The surface covered by this binder had two parts: a helical face that mixed exposed leucines with charged side chains, and a neighbouring β-strand. Both belonged to a bacterial MerR-like DNA binding protein, and the binder was a miniprotein of 90 residues.

Target sequence: MTSDATSTAPSYPLAELCVLADLPPRTVRYYVQIGLVDRPEGETRAARYGSRHLEQLLQIKKWTAAGLALDRIRELLHGAAPPPVPRTRAVGSVEVRSHLLVADGVEVVIEPGRAGLSPQQARRFIQGVMAAYQQITQEAEPAHPPPPTPPSERSK

Starting binder: QDDDDDDLKDVRVTVRDYGGDGEVKTKEVQMSGDPYYVLANVNKRRNTLVLLLKDERGESRVLQFPTKSSLRIEVDIVSDSGENLRITIR

Computed backbone of the complex, before any changes:
Amino acid sequence: MTSDATSTAPSYPLAELCVLADLPPRTVRYYVQIGLVDRPEGETRAARYGSRHLEQLLQIKKWTAAGLALDRIRELLHGAAPPPVPRTRAVGSVEVRSHLLVADGVEVVIEPGRAGLSPQQARRFIQGVMAAYQQITQEAEPAHPPPPTPPSERSK
Amino acid sequence: QDDDDDDLKDVRVTVRDYGGDGEVKTKEVQMSGDPYYVLANVNKRRNTLVLLLKDERGESRVLQFPTKSSLRIEVDIVSDSGENLRITIR
């Protein structure tokens, strides 16, 4: 697993998947049984899981922690556009926020459990933000060909 | 350009665990694209942070870090193309 930096197919037995996801084996098997998590390769004790199974489990944990019922989570895992979910913040809860750096001094902060974005939607959103940033900064200081600018300083 | 060709990116992941005296742990991995999405889980019983990084091409990498199971963990993910992603766990 850690030795293969270019491979996209790590392979885990159920026991290792459960440790990584911090879930009991009976819970993981239940999620597979009801179709919430994809089936593994192989059968029974030879069953092998990959990063996509871990991803599904981590997403389920995220949305469960946000208070969503499993039926709703099933819809989200199948690519439904999630609506904004009201959030209750309790002291001691784990919050995960993604800080995506667009440029020096410019970040987009997304809370995946609340934003209602699938991974693909988040990618499209960030690409749009970066495109807009590039367009605005290329327009903001229209110029004459720049005379020598200070080498280590960017125009604001 | 032959030494750093193709689509592989060096991605440095730095974890700051403020519950553990601000210890800093760093791992590097190679990915096909810039990471743009991450899932995280803190296992308090095993004192482990698990990260799943997803790049723009849909590939994933899984990393583990020891931690104090604190709610004060900051993760920086920086690619050699300059793309940055930060996670705050609190």
């Amino acid at each position: 697993m850690t030795s293969d930096a270019t491979s996209t197919a790590p392979s885990y037995p159920l026991a290792e998947l459960c440790v990584l996801a911090d879930l009991p084996p009976r819970t993981v098997r239940y999620y597979v049984q009801i179709g919430l998590v994809d089936r593994p390769e192989g059968e029974t004790r030879a069953a092998r899981y990959g990063s996509r199974h871990l991803e599904q489990l981590l997403q389920i944990k995220k949305w469960t922690a946000a208070g969503l019922a499993l039926d709703r989570i099933r819809e989200l895992l199948h690519g439904a556009a999630p609506p904004p979910v009201p959030r209750t913040r309790a002291v001691g809860s784990v919050e995960v926020r993604s800080h995506l750096l667009v440029a020096d001094g410019v970040e987009v902060v997304i809370e995946p459990g609340r934003a209602g974005l699938s991974p693909q939607q988040a990618r499209r959103f960030i690409q749009g933000v970066m495109a807009a940033y590039q367009q605005i900064t290329q327009e903001a200081e229209p110029a004459h060909p720049p005379p020598p600018t200070p080498p280590s300083e960017r125009s604001k | 350009q032959d030494d750093d060709d193709d689509d592989l990116k060096d991605v440095r992941v730095t974890v700051r665990d403020y519950g553990g005296d601000g210890e800093v742990k760093t791992k590097e991995v190679q990915m096909s694209g810039d990471p743009y999405y991450v899932l995280a889980n803190v296992n308090k019983r095993r004192n482990t942070l698990v990260l799943l990084l997803k790049d723009e091409r849909g590939e994933s990498r899984v990393l583990q870090f020891p931690t104090k199971s604190s709610l004060r963990i900051e993760v920086d993910i920086v690619s050699d193309s300059g793309e940055n992603l930060r996670i705050t766990i609190r």

All structures and outcomes here came from computation, and no affinity was measured. Each step made one or more replacements in the reference, meaning the best binder design up to that point.

Step 1 was Gln30Met+Arg86Asp. Gln30 had grazed target Thr6, and Arg86 had shared a backbone hydrogen bond with target His99. Set against the reference, the variant was predicted to be an equivalent binder, and it was not kept. The pose shifted, Met30 found no lasting partner, and Asp86 rested against His99. Binder Arg90 also moved away from target Arg89, so small gains and losses may have cancelled.

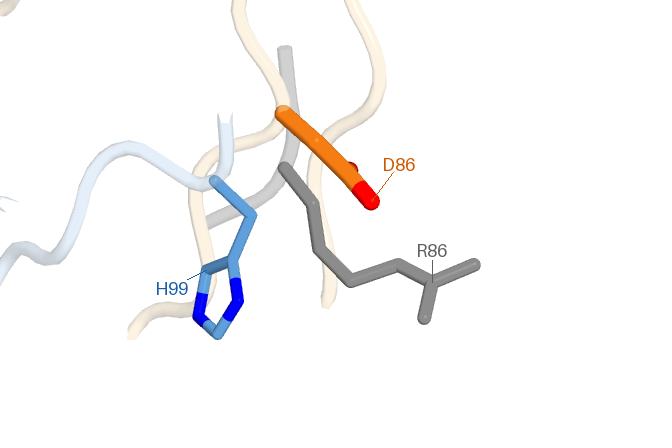
Arg86Asp beside target His99, with the old side chain in gray, the new one in orange and the target's residues in blue. These views use one predicted model apiece and draw its polar contacts as dashes; the text counts only contacts that most of the models share.

Step 2, Leu85Tyr, changed a residue that lay against target Ser98. Predicted binding was essentially unaffected, and the reference stood. The tyrosine leaned on target Leu100 instead, while binder Asn41 picked up target Leu58. The larger ring seemed to trade one contact for another of similar worth.

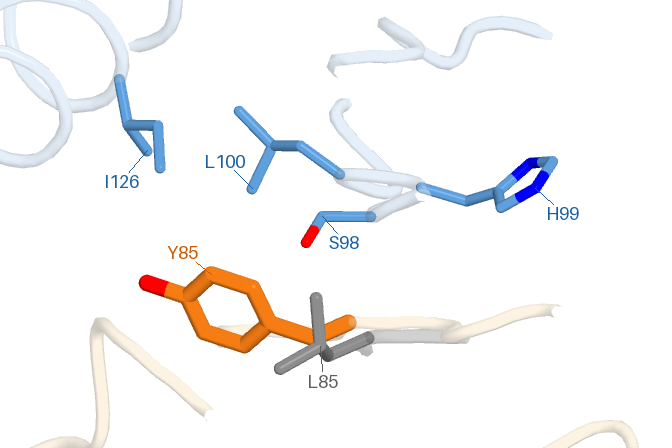
Leu85Tyr with target Ser98, His99, Leu100 and Ile126.

Step 3 was Tyr37Glu. The tyrosine had hydrogen-bonded to target Lys62 and touched target Pro112. In a word, the prediction was better, and this variant became the reference. Glu37 formed a salt bridge with Lys62, whose positive charge probably suited a carboxylate more than a neutral hydroxyl. Binder Arg90 also left the like-charged target Arg89, although that separation had brought no net gain in step 1.

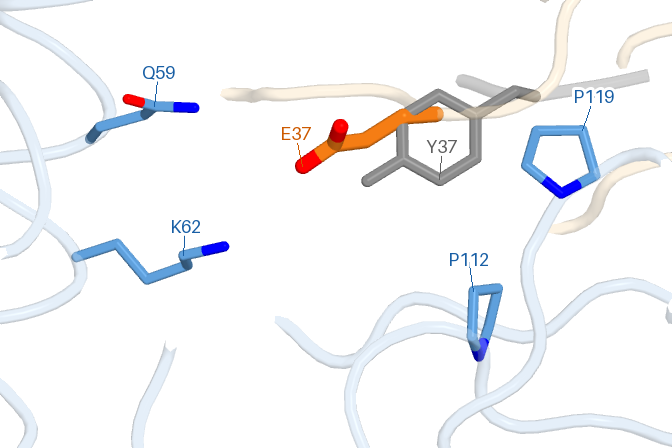
Tyr37Glu with target Gln59, Lys62, Pro112 and Pro119.

Step 4, Asn43Asp, altered an amide that hydrogen-bonded to the backbone of target Val19 and sat against target Asp22. The replacement rendered the modelled binder far less sticky and was dropped. Asp43 lost the hydrogen bond and put a negative charge beside Asp22. Unlike asparagine, aspartate cannot donate a side-chain hydrogen bond, which likely compounded the repulsion. A new bond from binder Asn41 to the backbone of target Leu20 did not compensate.

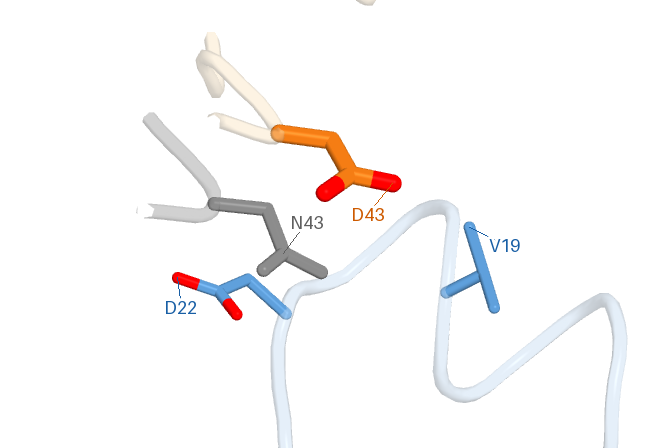
Asn43Asp with target Val19 and Asp22.

Step 5 was Val38Leu, at a valine that only just reached target Val96. The computed verdict was reduced binding, so valine stayed. Leu38 made fuller contact with Val96, and binder Thr88 gained a backbone hydrogen bond to target Arg97. These added contacts did not explain the loss.

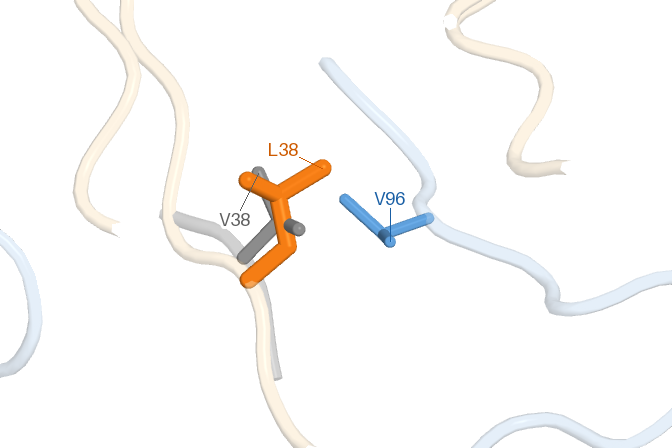
Val38Leu with target Val96.

Step 6 combined Gln64Tyr+Ile89Leu. Gln64 had rested on target Leu20, and Ile89 on target Val94. Compared with the reference, the variant was predicted to be a much weaker binder and was discarded. Tyr64 remained on Leu20, whose backbone gained a hydrogen bond from binder Asn41, but Leu89 had no stable hold on the target. The bulky ring, the lost strand contact or both could have been responsible.

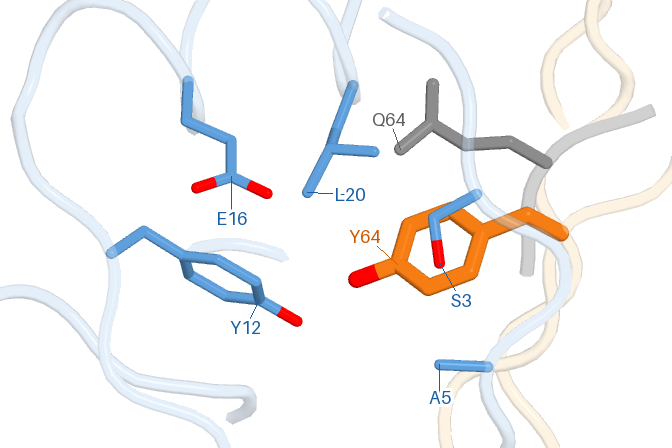
Gln64Tyr with target Tyr12, Glu16, Leu20 and nearby residues.

Step 7, Leu39Trp, replaced a leucine nestled among target Glu55, Leu58 and Gln59. Predicted binding suffered, and the leucine was retained. Trp39 kept Leu58 and Gln59 but exchanged Glu55 for target Lys62. Binder Glu37 came near the like-charged Glu55, while binder Arg90 gained a backbone bond to target Gly92. The indole was perhaps too large to sit on this helix without disturbing its neighbours.

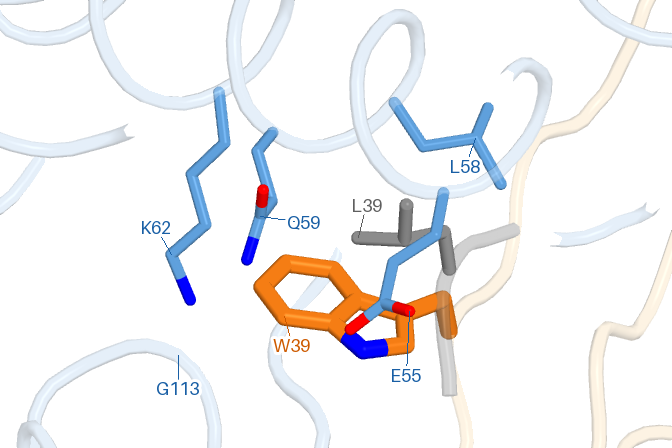
Leu39Trp with target Glu55, Leu58, Gln59 and Lys62.

Step 8 was Thr88Ala+Arg90Glu. Both old residues had brushed target Glu95, and Arg90 had also skimmed target Gly92 and Ser93. The one-word summary of the prediction was neutral, and the reference was unchanged. Ala88 made a backbone hydrogen bond with target Arg97. Glu90 formed a salt bridge with the same arginine but lay close to Glu95, so attraction and repulsion may have balanced.

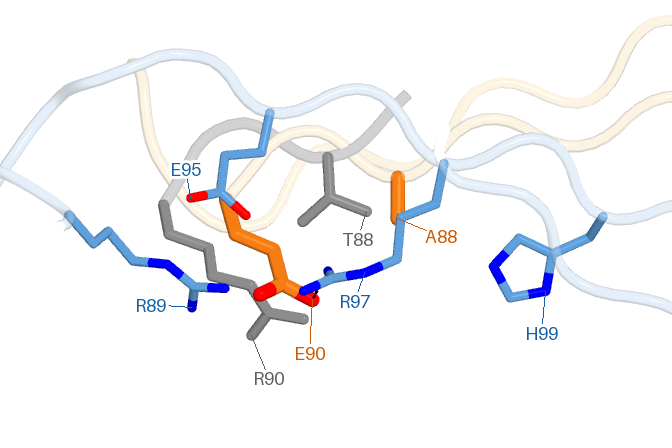
Thr88Ala+Arg90Glu with target Arg89, Glu95, Arg97 and His99.

Step 9 paired Val50Lys+Ser60Tyr. Val50 had sat on target Leu20, while Ser60 had lightly touched target Ser51 and Glu55. The pair made the binder far less sticky in the prediction and was rejected. The variant could not be placed reliably on the target, so its contacts were unknown. Forcing a charge against Leu20 was a plausible cause, but the tyrosine's part could not be separated out.

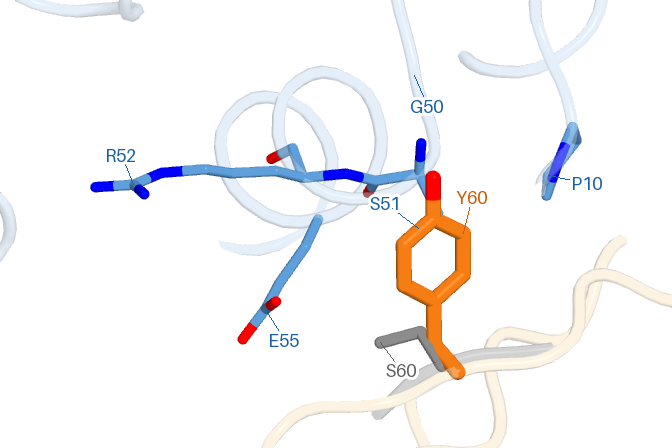
Ser60Tyr, laid onto the reference's pose, with target Ser51, Arg52, Glu55 and nearby residues.

Step 10, Asp34Glu, lengthened a loop residue at the edge of contact with target Arg123. The verdict was unchanged predicted binding, and the replacement was not carried forward. Glu34 reached Arg123 without forming a salt bridge, and binder Thr88 gained a hydrogen bond to target His99. Neither apparently added much.

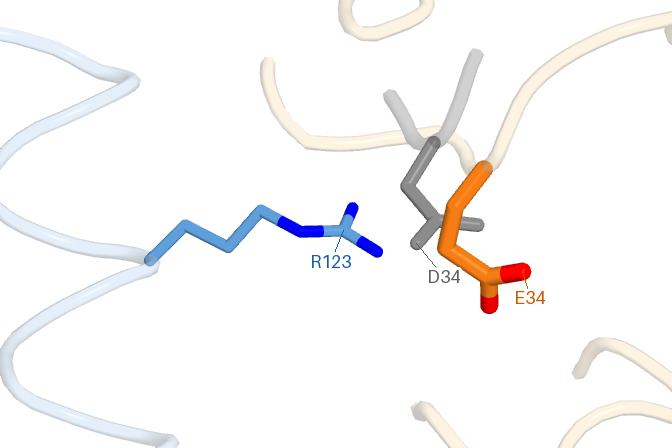
Asp34Glu with target Arg123.

Step 11, Gln64Phe, returned to the glutamine on target Leu20. Next to the reference, this variant was a weaker binder by prediction and was set aside. Phe64 still touched Leu20, but binder Val50 no longer did. Elsewhere, binder Ala40 and Asn41 gained contacts with target Val94 and Leu58, respectively. An aromatic ring may have fitted poorly beside Leu20, a reading consistent with the tyrosine in step 6.

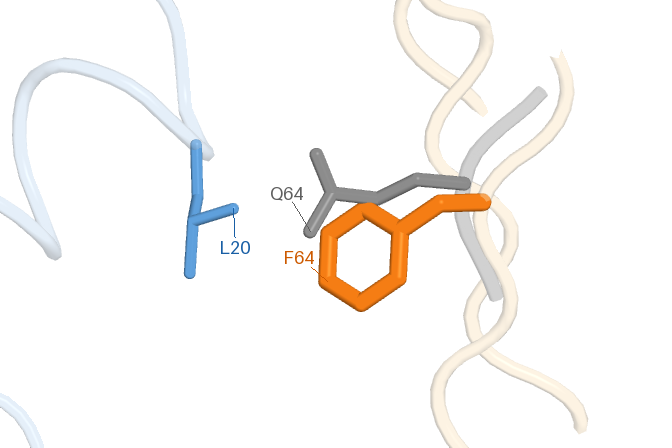
Gln64Phe with target Leu20.

Step 12 was Ser60Leu+Asn84Thr. Ser60 had made only glancing contact with target Ser51 and Glu55, as had Asn84 with target His99 and Leu100. Predicted binding improved, and both replacements entered the reference. Leu60 settled against Ser51 and Glu55, and Thr84 formed a backbone hydrogen bond with His99. Binder Val38 and Ile89 gained contacts with target Val96 and Gly92, although binder Lys54 lost its packing against Glu55 and binder Glu83 its salt bridge to target Arg123. Leucine's longer reach and threonine's preference for strands could each have helped, but neither was tested alone.

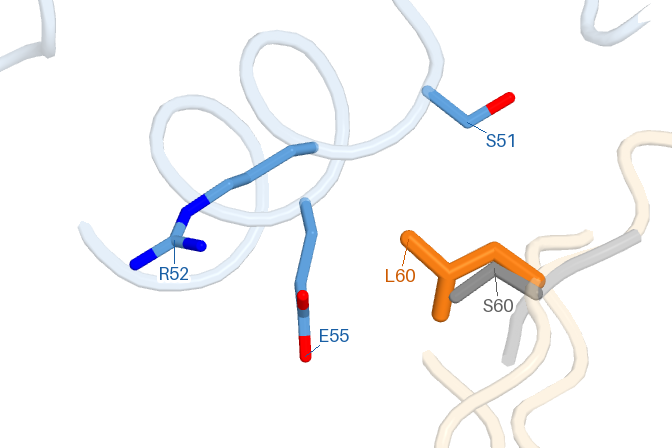
Ser60Leu with target Ser51, Arg52 and Glu55.

Step 13, Asn41Arg, replaced an amide that hydrogen-bonded to target Lys61. Put in a word, the computed result was worse, and the asparagine remained. Arg41 lay along target Leu58 and Lys61 without that bond, and binder Lys54 came close to target Arg52. Trading a hydrogen bond for encounters between positive charges probably outweighed the extra packing.

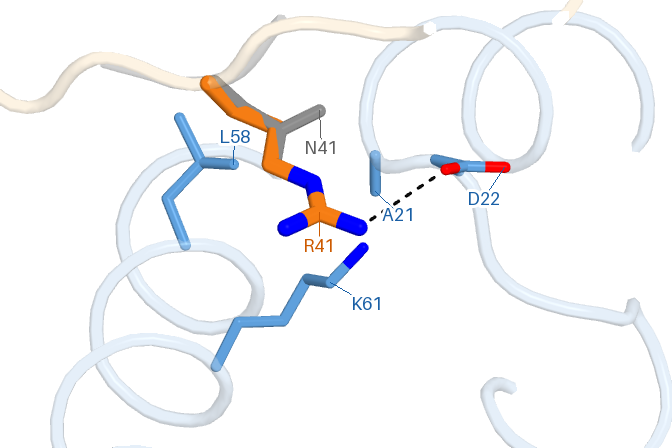
Asn41Arg with target Ala21, Asp22, Leu58 and Lys61.

Step 14 was Asn43Lys, again at the residue that bonded to the backbone of target Val19 and touched target Asp22. It left the binder predicted to be far less sticky and was not adopted. No trustworthy pose emerged, even though lysine might have paired with Asp22. Since both charges had fared badly here, the site seemed to depend on asparagine's short, neutral, hydrogen-bonding side chain.

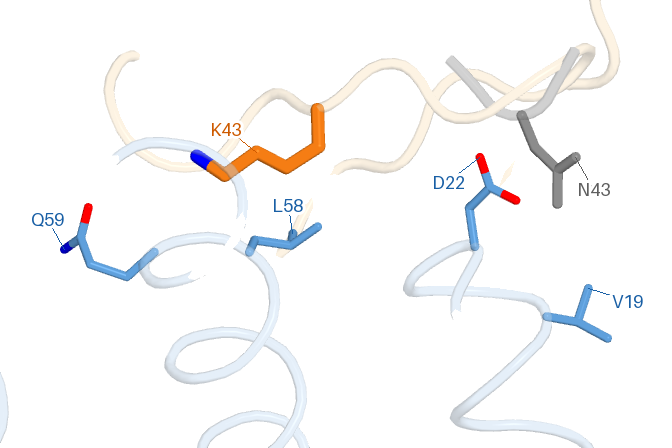
Asn43Lys, laid onto the reference's pose, with target Val19, Asp22, Leu58 and Gln59.

Step 15, Ile87Asp, changed a residue in loose contact with target Val94, Glu95 and Val96. The modelled verdict was reduced binding, and the reference held. Asp87 only grazed Val96, and the pose shifted. Binder Thr84 and Arg86 lost their backbone bonds to target His99 and Arg97, and binder Glu83 left target Leu100. Aspartate is charged and a poor strand former, so it likely loosened the pairing along this valine-rich stretch.

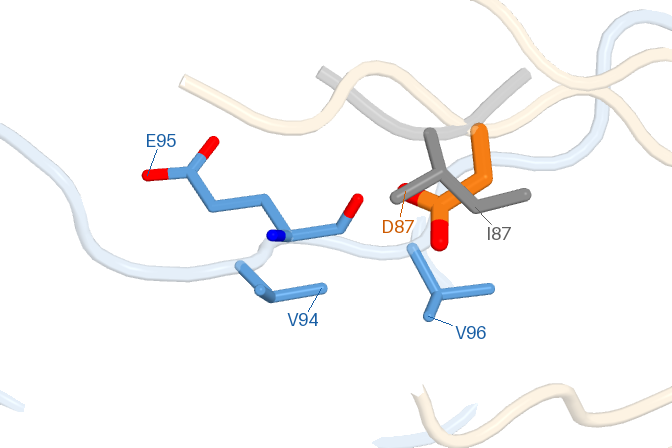
Ile87Asp with target Val94, Glu95 and Val96.

Step 16 was Ile89Glu, at an isoleucine then resting on target Gly92. Against the reference, the variant was computed to be a weaker binder and was passed over. Glu89 touched target Val94, and binder Tyr36 gained target Ala122. However, binder Val38, Glu56 and Leu71 lost their respective contacts with target Val96, Pro119 and Val91. A charge in this nonpolar setting may have unsettled packing well beyond its own position.

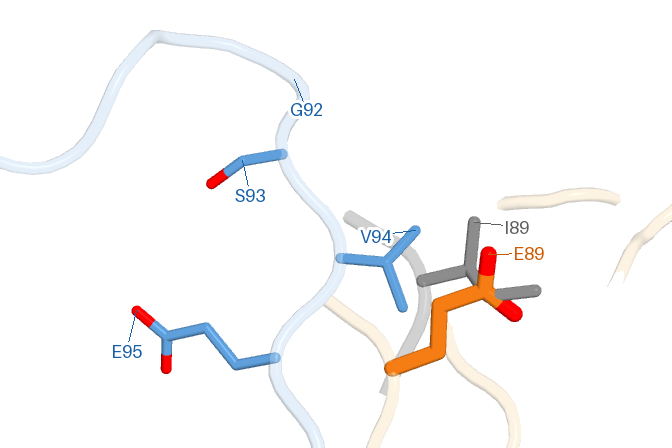
Ile89Glu with target Gly92, Ser93, Val94 and Glu95.

Step 17, Lys54Leu, replaced the binder's salt-bridge partner for target Glu55. Binding was expected to suffer, so the lysine stayed. The leucine touched Glu55 but could not offset its charge, which was the likely cost. Binder Val38 also lost target Val96. Binder Glu37 regained its salt bridge with target Lys62, which had lapsed in the reference, but this was not enough.

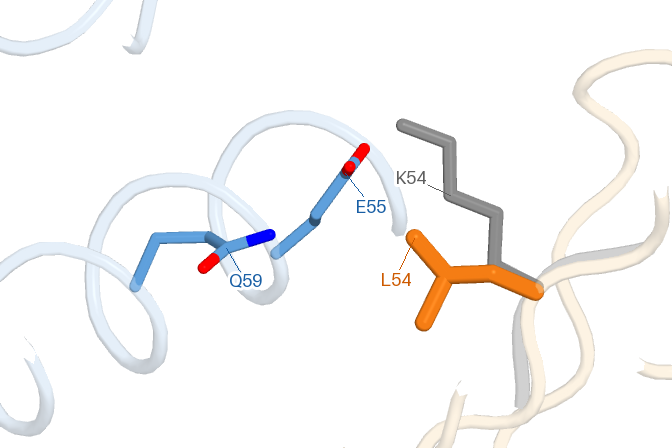
Lys54Leu with target Glu55 and Gln59.

Step 18, Ile87Val, shortened the isoleucine that skimmed target Val94, Glu95 and Val96. The word for this prediction was better, and the variant became the reference. Val87 sat more closely against Val96, while binder Ile89 left target Gly92. Unlike aspartate, valine preserved a nonpolar, β-branched side chain suited to a strand, and its smaller size may have allowed a neater fit.

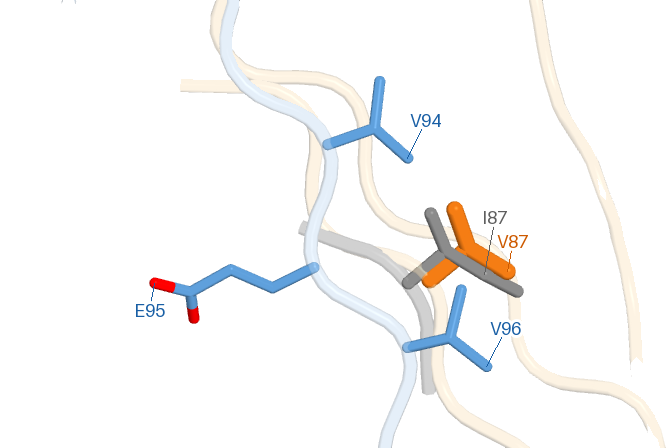
Ile87Val with target Val94, Glu95 and Val96.

The best design overall carried Tyr37Glu+Ser60Leu+Asn84Thr+Ile87Val. Its predicted binding was far better than that of the starting binder, and its interface was modelled with confidence.

Final binder: QDDDDDDLKDVRVTVRDYGGDGEVKTKEVQMSGDPYEVLANVNKRRNTLVLLLKDERGELRVLQFPTKSSLRIEVDIVSDSGETLRVTIR

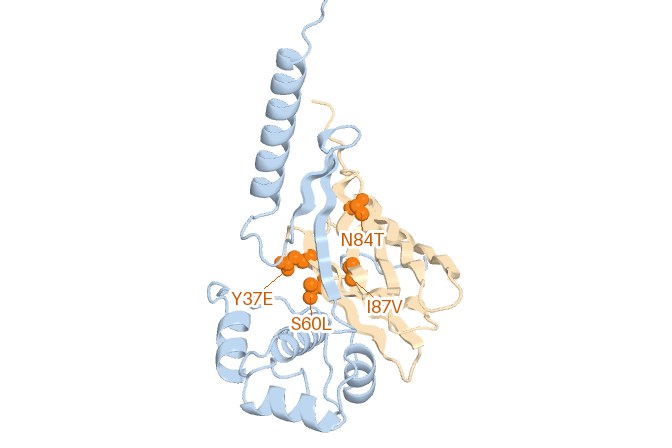
The whole final complex, with the target in pale blue, the binder in pale orange and the side chains that differ from the start as orange spheres.

On the target's helical face, the predictions favored medium-sized aliphatic side chains bordered by specific polar partners. Binder Leu39, Leu52, Leu60 and Val62 covered the helix running from target Ser51 to Gln59, while binder Val50 and Gln64 shared target Leu20. Around them, neutral amides were preferred at binder positions 41 and 43, bonding to target Lys61 and the Val19 backbone, and lysine at binder position 54, opposite target Glu55. Glutamate was favored over tyrosine at binder position 37, although its salt bridge was absent from the final model.

Along the target's strand, the predictions favored backbone pairing, with binder Thr84, Arg86, Thr88 and Arg90 bonded to target His99, Arg97, Glu95 and Ser93. Side chains at binder positions 85, 86, 88 and 90 tolerated the replacements tried, whereas valine did best at 38 and 87, against target Val96. The choices to avoid in the binder were either charge at 43, arginine at 41, acids at 87 or 89, bulky rings at 39 or 64, and loss of the positive charge at 54. Lysine at 50 was also suspect, though it was never tested alone.